# Mutational analysis of a minibinder against a DUF2007 domain-containing protein

The target was a DUF2007 domain-containing protein from Gammaproteobacteria.

Target sequence: MELVYTHPSHLVVAQARHALERLAIPCVVHNEYAAGAAGELAPIDTWPELWVTRSRDAERARLAIERAQAAIEEADWRCPRCASESPATFEFCWHCGQGRSGG

Starting binder sequence: QLLNSKEWRETKERAKSGEIYPAKIMAYKDDDGKTARAIATLDGIILYAEMDLENLSDIRLSWSREPESEEEERLVWKHQYFLLKILEKMAQ

Backbone model:
Amino acid sequence: MELVYTHPSHLVVAQARHALERLAIPCVVHNEYAAGAAGELAPIDTWPELWVTRSRDAERARLAIERAQAAIEEADWRCPRCASESPATFEFCWHCGQGRSGG
Amino acid sequence: QLLNSKEWRETKERAKSGEIYPAKIMAYKDDDGKTARAIATLDGIILYAEMDLENLSDIRLSWSREPESEEEERLVWKHQYFLLKILEKMAQ
């Protein structure tokens, strides 16, 4: 087994895992915690970890994760119409549907 | 009532208005408040996400088909992450 990704956000790790499952790369997540984990559980050694079962898959896994991460790593933006914040990867406000800044 | 009624109503009204809104988004909690589910539709691909609100790392993700281009794949990752953020907010 070989560690290929870790991140403090379990959402980000869940997307990374899905990227590997799409490619049929066997993987497991370590350090999953039940709901109710304290907010002070952010130390790096408590972060969720994504491991590939076969070390030969590690480089392909890292590349697949980088592609998925590039889509979601941009900063949030504020809607000019309703002031809600949306992920940078969205073209339209999640709350009101207004275009990002095309006007 | 399958969605948070405010979010569902607003998404539906944007779709009816004919504004460019490439995804329809539905999100809701189960009746017992222990599981949140979300669906987005992107031009014939359906994204599904579910989160156990008592164990937030228990996440299930599914696509109704594989994306057919690099551009479609990029949009799918963007919308999937958005669904996950909505579900996490429902846990608060």

All structures and effects on binding described here were computed from models of the complex, and none was measured.

## Trial 1

Mutating binder tyrosine 81 to leucine was predicted to diminish binding sharply. From the binder's helix, Tyr81 had rested against target Val12, Gln15 and Ile72, whereas the leucine variant could not be placed reliably on the target. Leucine is hydrophobic but shorter and not aromatic, which suggested that this patch needed the reach and flat face of a ring.

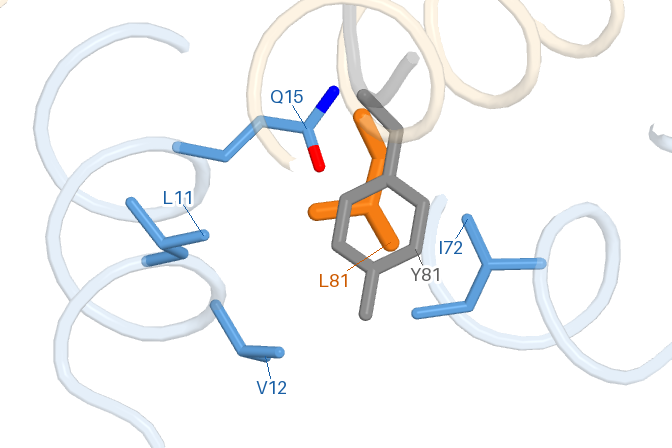
Binder tyrosine 81 (gray) to leucine (orange), with target Leu11, Val12, Gln15 and Ile72 in blue. Throughout, dashed lines are the polar contacts of just the one model drawn; the text counts only contacts that most of the models share.

## Trial 2

Changing alanine 40 to glycine, in the binder's third strand, left predicted binding essentially unchanged. Neither residue made lasting contact with the target, and new packing between binder Trp77 and target Gln15 brought no evident benefit. The starting design remained the current lead.

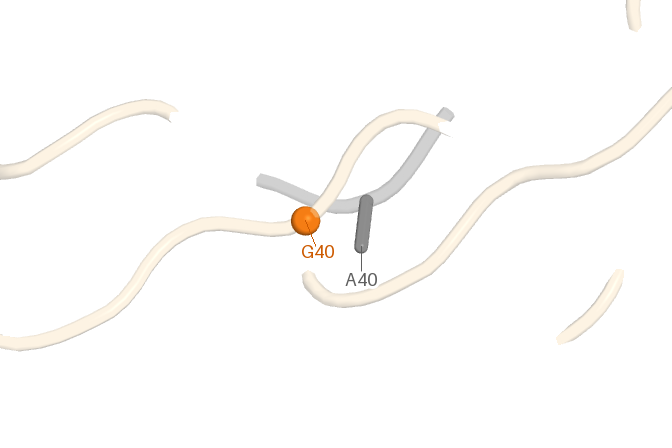
Binder alanine 40 to glycine, with no target residue near enough to be shown.

## Trial 3

Three binder mutations were combined: tryptophan 63 to phenylalanine, tyrosine 81 to alanine and leucine 84 to tryptophan. The variant greatly underperformed the current lead in silico and yielded no dependable binding geometry. Trp63 had lain against target His18 and Arg22, Tyr81 against Val12, Gln15 and Ile72, and Leu84 against Leu11 and Gln15. Shrinking two side chains while enlarging a third probably spoiled the fit, although their effects could not be separated.

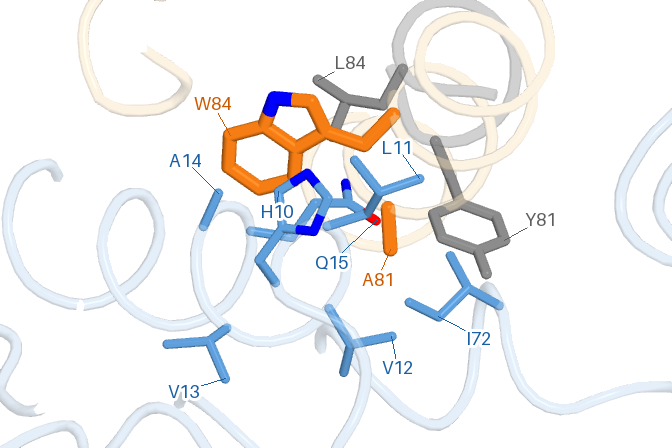
Binder tyrosine 81 to alanine and leucine 84 to tryptophan, overlaid on the earlier pose near target Leu11, Val12, Gln15 and Ile72.

## Trial 4

Together, binder glutamine 1 to glutamate, alanine 40 to glycine and lysine 78 to serine were predicted to boost binding, and all three entered the current lead. In the helix, Lys78 had only packed against target Thr89; Ser78 kept that contact and added a hydrogen bond, as suits two small hydroxyl-bearing residues. Elsewhere, binder Ala23 met target Trp94, while target Gln15 gained packing from binder Trp77 and a hydrogen bond from binder Gln80. Positions 1 and 40 had no persistent target contacts, making Ser78 a plausible but unproven source of the gain.

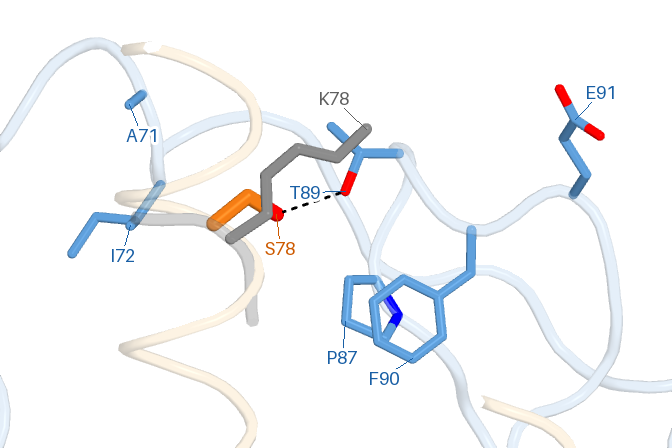
Binder lysine 78 to serine, near target Ala71, Ile72, Pro87 and Thr89.

## Trial 5

With glutamate 13 changed to glutamine, the binder was predicted to bind more tightly and became the current lead. Glu13, in the first strand, had lacked a stable partner, but Gln13 packed against target Phe90. A neutral amide was presumably easier than a carboxylate to hold beside an aromatic ring. The gain came despite the loss of contact between binder Ala23 and target Trp94.

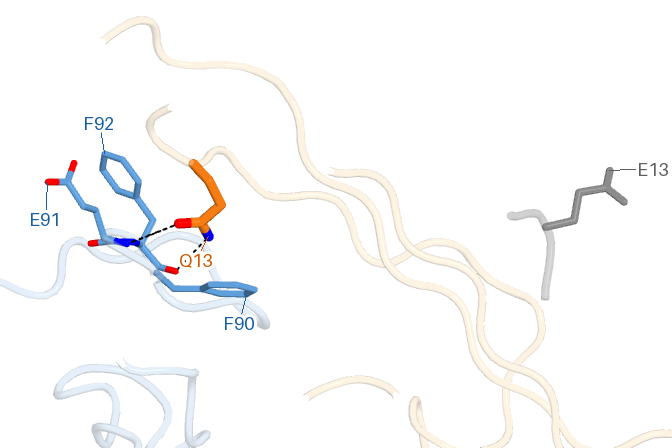
Binder glutamate 13 to glutamine beside target Phe90, Glu91 and Phe92, with the earlier binder overlaid on the new pose.

## Trial 6

The combination of binder leucine 2 to lysine, serine 62 to proline and phenylalanine 82 to tyrosine was computed to be highly unfavorable. Tyr82 retained the packing against target Pro87, Phe90 and Trp94, and even added hydrogen bonds to Trp94 and the Glu85 backbone. However, binder Lys2 gave up leucine's contact with target Trp94, and Pro62 lost a marginal contact with target His18. Proline lacks a backbone NH and may have disturbed the fifth strand, but no mutation was tested alone.

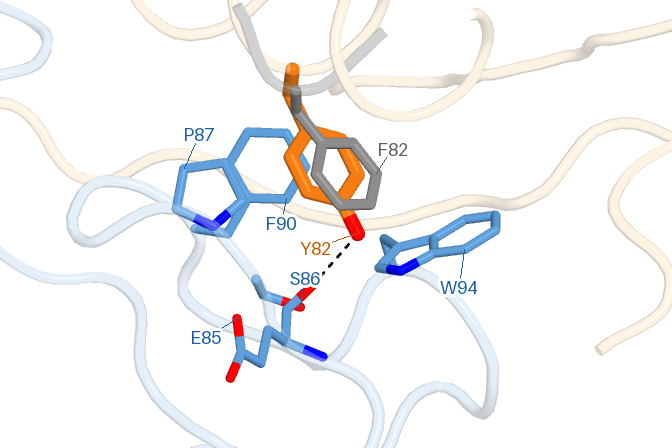
Binder phenylalanine 82 to tyrosine, with target Glu85, Ser86, Pro87, Phe90 and Trp94.

## Trial 7

A variant carrying isoleucine 59 to serine, tryptophan 63 to glutamine and leucine 84 to glutamine was expected to be a far weaker binder. Binder Ile59 had covered target Ala14, Trp63 had covered His18 and Arg22, and Leu84 had covered Leu11. With all three made polar, no credible complex emerged, probably because too much nonpolar contact along this target helix was removed at once.

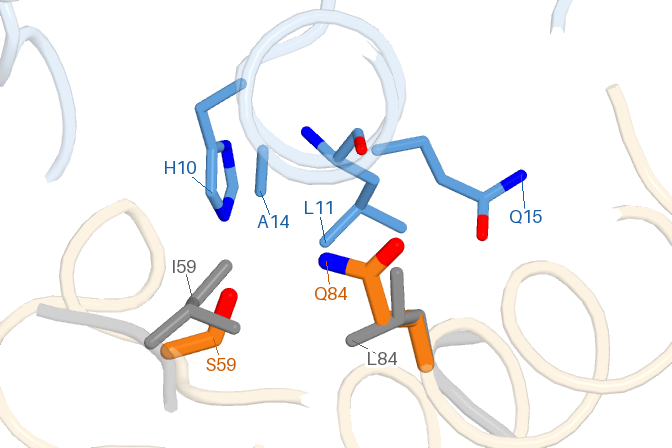
Binder isoleucine 59 to serine and leucine 84 to glutamine, superposed on the earlier pose by target His10, Leu11, Ala14 and Gln15.

## Trial 8

After mutation of glutamine 80 to leucine, the binder was predicted to bind much more weakly. Gln80 had reached from the helix to hydrogen-bond with target Gln15 and His18. Leucine is similar in size but cannot form these bonds, and the variant's placement became uncertain. This part of the interface appeared to need a polar partner.

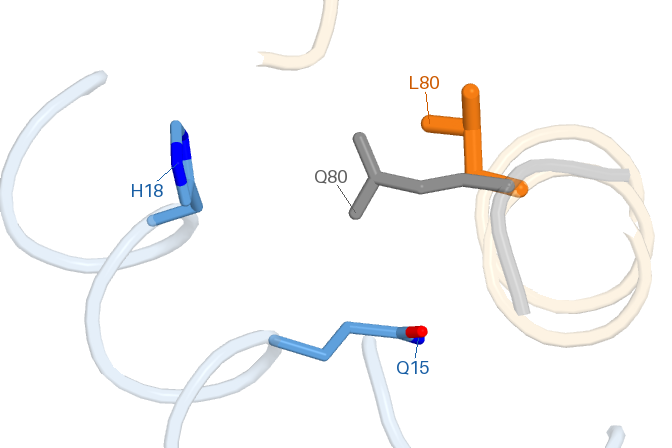
Binder glutamine 80 to leucine, with target Gln15 and His18.

## Trial 9

Serine 78 to tryptophan, leucine 84 to serine and lysine 85 to tyrosine, all in the binder's helix, were jointly predicted to diminish binding severely. The original residues had supplied, respectively, a hydrogen bond to target Thr89, packing against Leu11 and a salt bridge to Asp76. The variant had no well-defined binding mode. Crowding at position 78, lost hydrophobic contact and lost charge pairing could each have contributed.

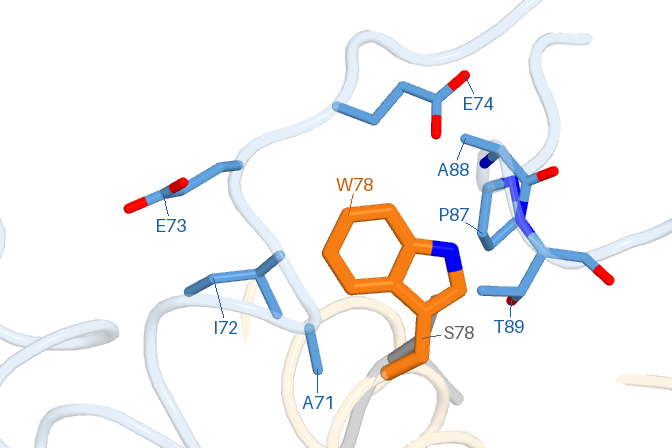
Binder serine 78 to tryptophan, overlaid on the earlier pose near target Ala71, Ile72, Pro87 and Thr89.

## Trial 10

Binder alanine 27 to tryptophan was computed to be roughly neutral and was not retained. Ala27, in the second strand, had no consistent target contact, whereas the larger indole reached target Trp94. The contacts did not explain why this extra packing brought no advantage.

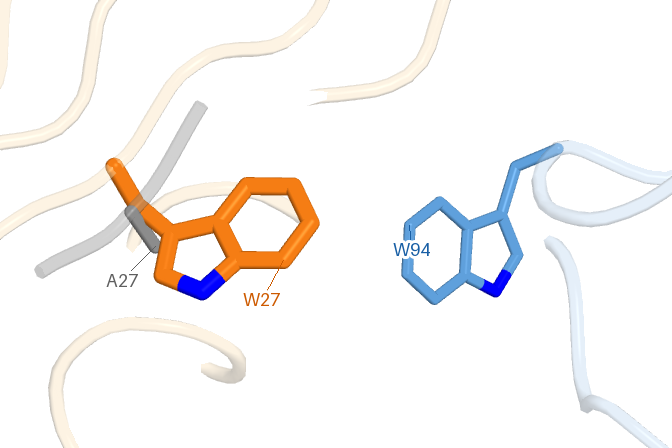
Binder alanine 27 to tryptophan, next to target Trp94.

## Trial 11

The binder with lysine 12 changed to tyrosine underperformed in silico by a wide margin. Lys12, in the first strand, had only grazed target Phe92, and Tyr12 found no regular partner. So small a change in contacts did not account for so large an effect.

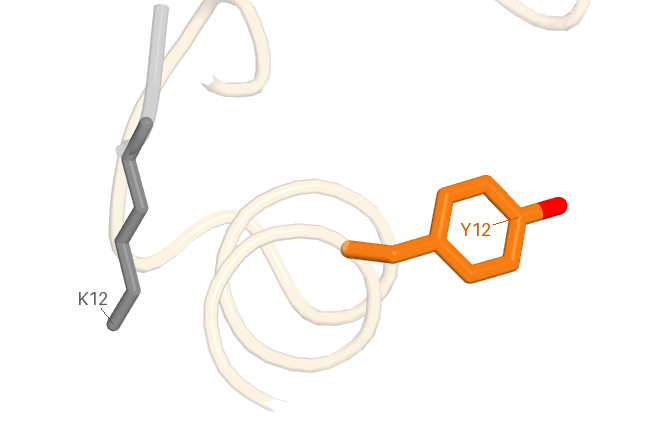
Binder lysine 12 to tyrosine, with the earlier binder superposed on the new pose and no target residue within drawing range.

## Trial 12

Serine 57 to glutamate, in a binder loop, was computed to be favorable and was carried into the current lead. Ser57 had touched target Glu32 and hydrogen-bonded to its backbone. Glu57 instead packed against target Asn31 and formed a hydrogen bond with it. The longer side chain may have offered a better-placed acceptor for the asparagine amide.

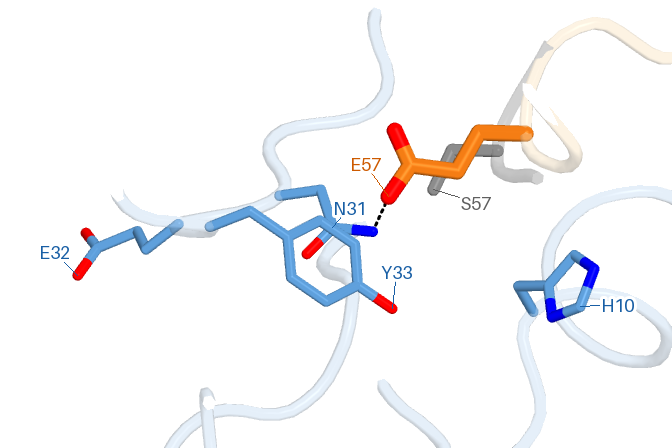
Binder serine 57 to glutamate, with target His10, Asn31, Glu32 and Tyr33.

## Trial 13

Changing binder arginine 14 to aspartate was predicted to diminish binding. In the current lead, this first-strand arginine packed against target Glu91 and formed a salt bridge with it. Asp14 preserved the main-chain hydrogen bond with target Thr89 but put a negative charge beside Glu91. Trading attraction for repulsion was the likely cost, and new packing of binder Gln80 against target Gln15 did not offset it.

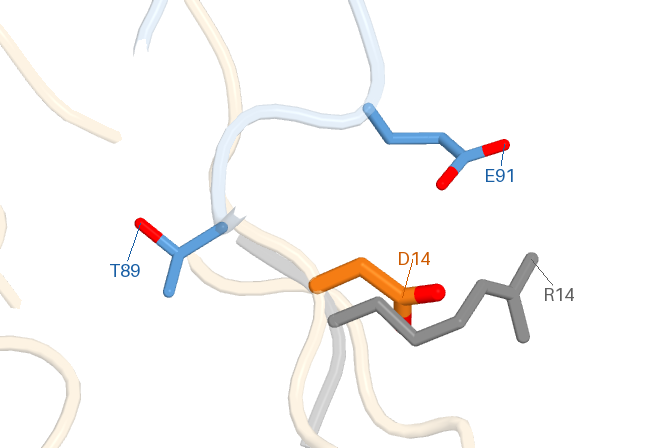
Binder arginine 14 to aspartate, with target Thr89 and Glu91.

## Trial 14

Leucine 56 to phenylalanine, glutamate 57 to isoleucine and isoleucine 59 to valine gave what was expected to be a weaker binder. At binder position 56, packing against target His10 replaced a backbone hydrogen bond to it. Ile57 lost the bond to target Asn31 and lay against Glu32, while Val59 kept isoleucine's contacts with target Ala14 and Arg17. The loop's lost hydrogen bonds offered a possible explanation, though the mutations were not isolated.

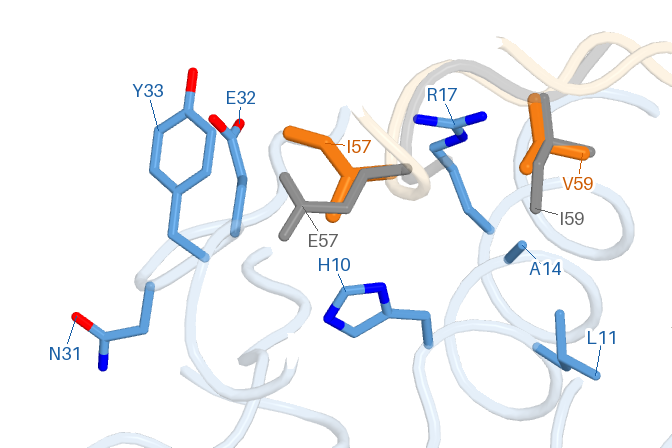
Binder glutamate 57 to isoleucine and isoleucine 59 to valine, near target Ala14, Arg17, Asn31 and Glu32.

## Trial 15

A binder combining glutamate 1 to leucine, proline 67 to phenylalanine and tyrosine 81 to histidine was predicted to bind more weakly. Leu1 made only glancing contacts, and Phe67, in a loop, settled against target Arg22. His81 hydrogen-bonded to target Gln15 and still reached Ile72, but no longer Val12. The binder's first strand also changed partners: Thr11 moved from target Phe90 and Phe92 to Cys93 and Trp94, and Lys12 lost its main-chain bond with target Glu91. Either the smaller ring or this rearrangement could have contributed.

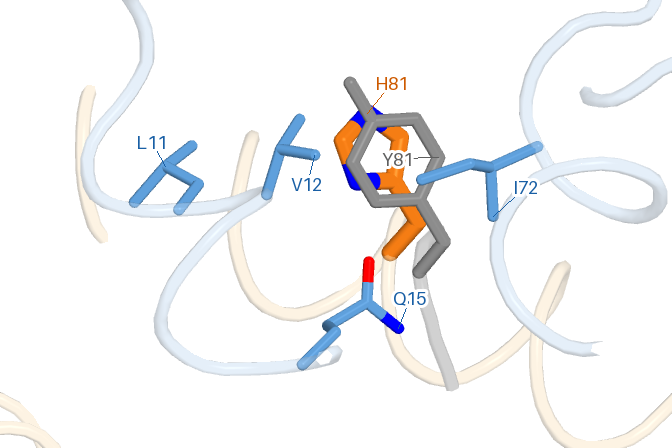
Binder tyrosine 81 to histidine, with target Leu11, Val12, Gln15 and Ile72.

## Trial 16

Binder tryptophan 77 to glycine was computed to be strongly unfavorable. Trp77 had spanned target Gln15, Ala19, Arg22, Ala68 and Ala71, and without it the binder could not be positioned with confidence. The indole probably filled the space left by the small target alanines, and glycine may also have loosened the binder's helix.

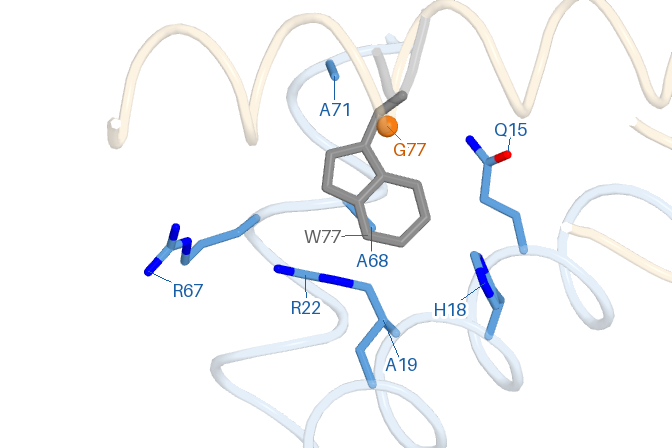
Binder tryptophan 77 to glycine, overlaid on the earlier pose among target Gln15, Ala19, Arg22, Ala68 and Ala71.

## Trial 17

With tyrosine 81 mutated to asparagine, the binder greatly underperformed the current lead in silico. Asn81 hydrogen-bonded to target Gln15 and touched Ile72 but lost Val12. Hydrogen bonds from binder Thr11 to target Phe92 and from binder Glu57 to target Asn31 also disappeared. As with leucine, a smaller side chain seemed unable to stand in for the aromatic ring.

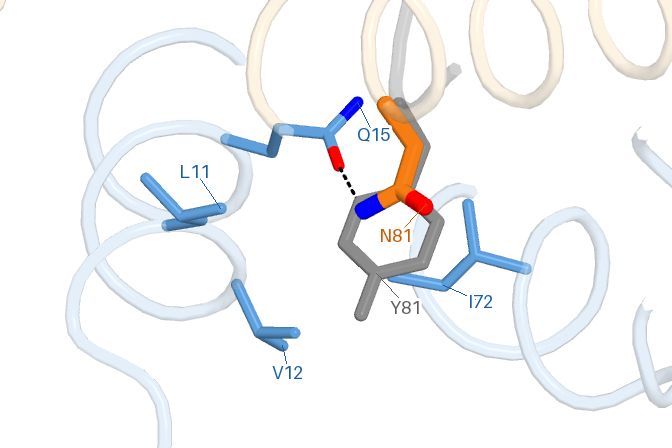
Binder tyrosine 81 to asparagine, with target Leu11, Val12, Gln15 and Ile72.

## Final design and target preferences

The best design came from trial 12 and was predicted to bind far more tightly than the starting binder. It carried glutamine 1 to glutamate, glutamate 13 to glutamine, alanine 40 to glycine, serine 57 to glutamate and lysine 78 to serine.

Final binder sequence: ELLNSKEWRETKQRAKSGEIYPAKIMAYKDDDGKTARAIGTLDGIILYAEMDLENLEDIRLSWSREPESEEEERLVWSHQYFLLKILEKMAQ

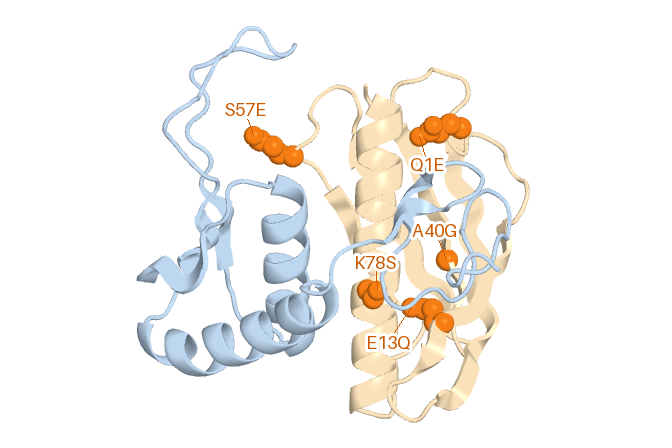
The final complex, with the target in pale blue, the binder in pale orange and side chains that differ from the start as orange spheres.

Against the target's helices, the predictions favored large aromatic residues at binder positions 77 and 81, with a hydrogen-bonding Gln80 facing target Gln15 and His18. Hydrophobic binder residues Ile59, Trp63 and Leu84 extended this surface, although they were tested only in combinations.

Against the target's loops, the predictions favored matched polar side chains: neutral Gln13 by target Phe90, positive Arg14 by target Glu91, Glu57 by target Asn31 and, less certainly, a small Ser78 by target Thr89. The final model also kept binder Lys12 paired through its backbone with target Glu91, Phe82 against target Pro87, Phe90 and Trp94, and salt bridges from binder Glu66 and Glu73 to target Arg22 and from Lys85 to target Asp76.

The predictions disfavored shrinking binder Trp77 or Tyr81, making position 80 nonpolar, reversing the charge at position 14 and placing tyrosine at position 12. An added aromatic contact, as at position 27, was not enough by itself to improve predicted binding.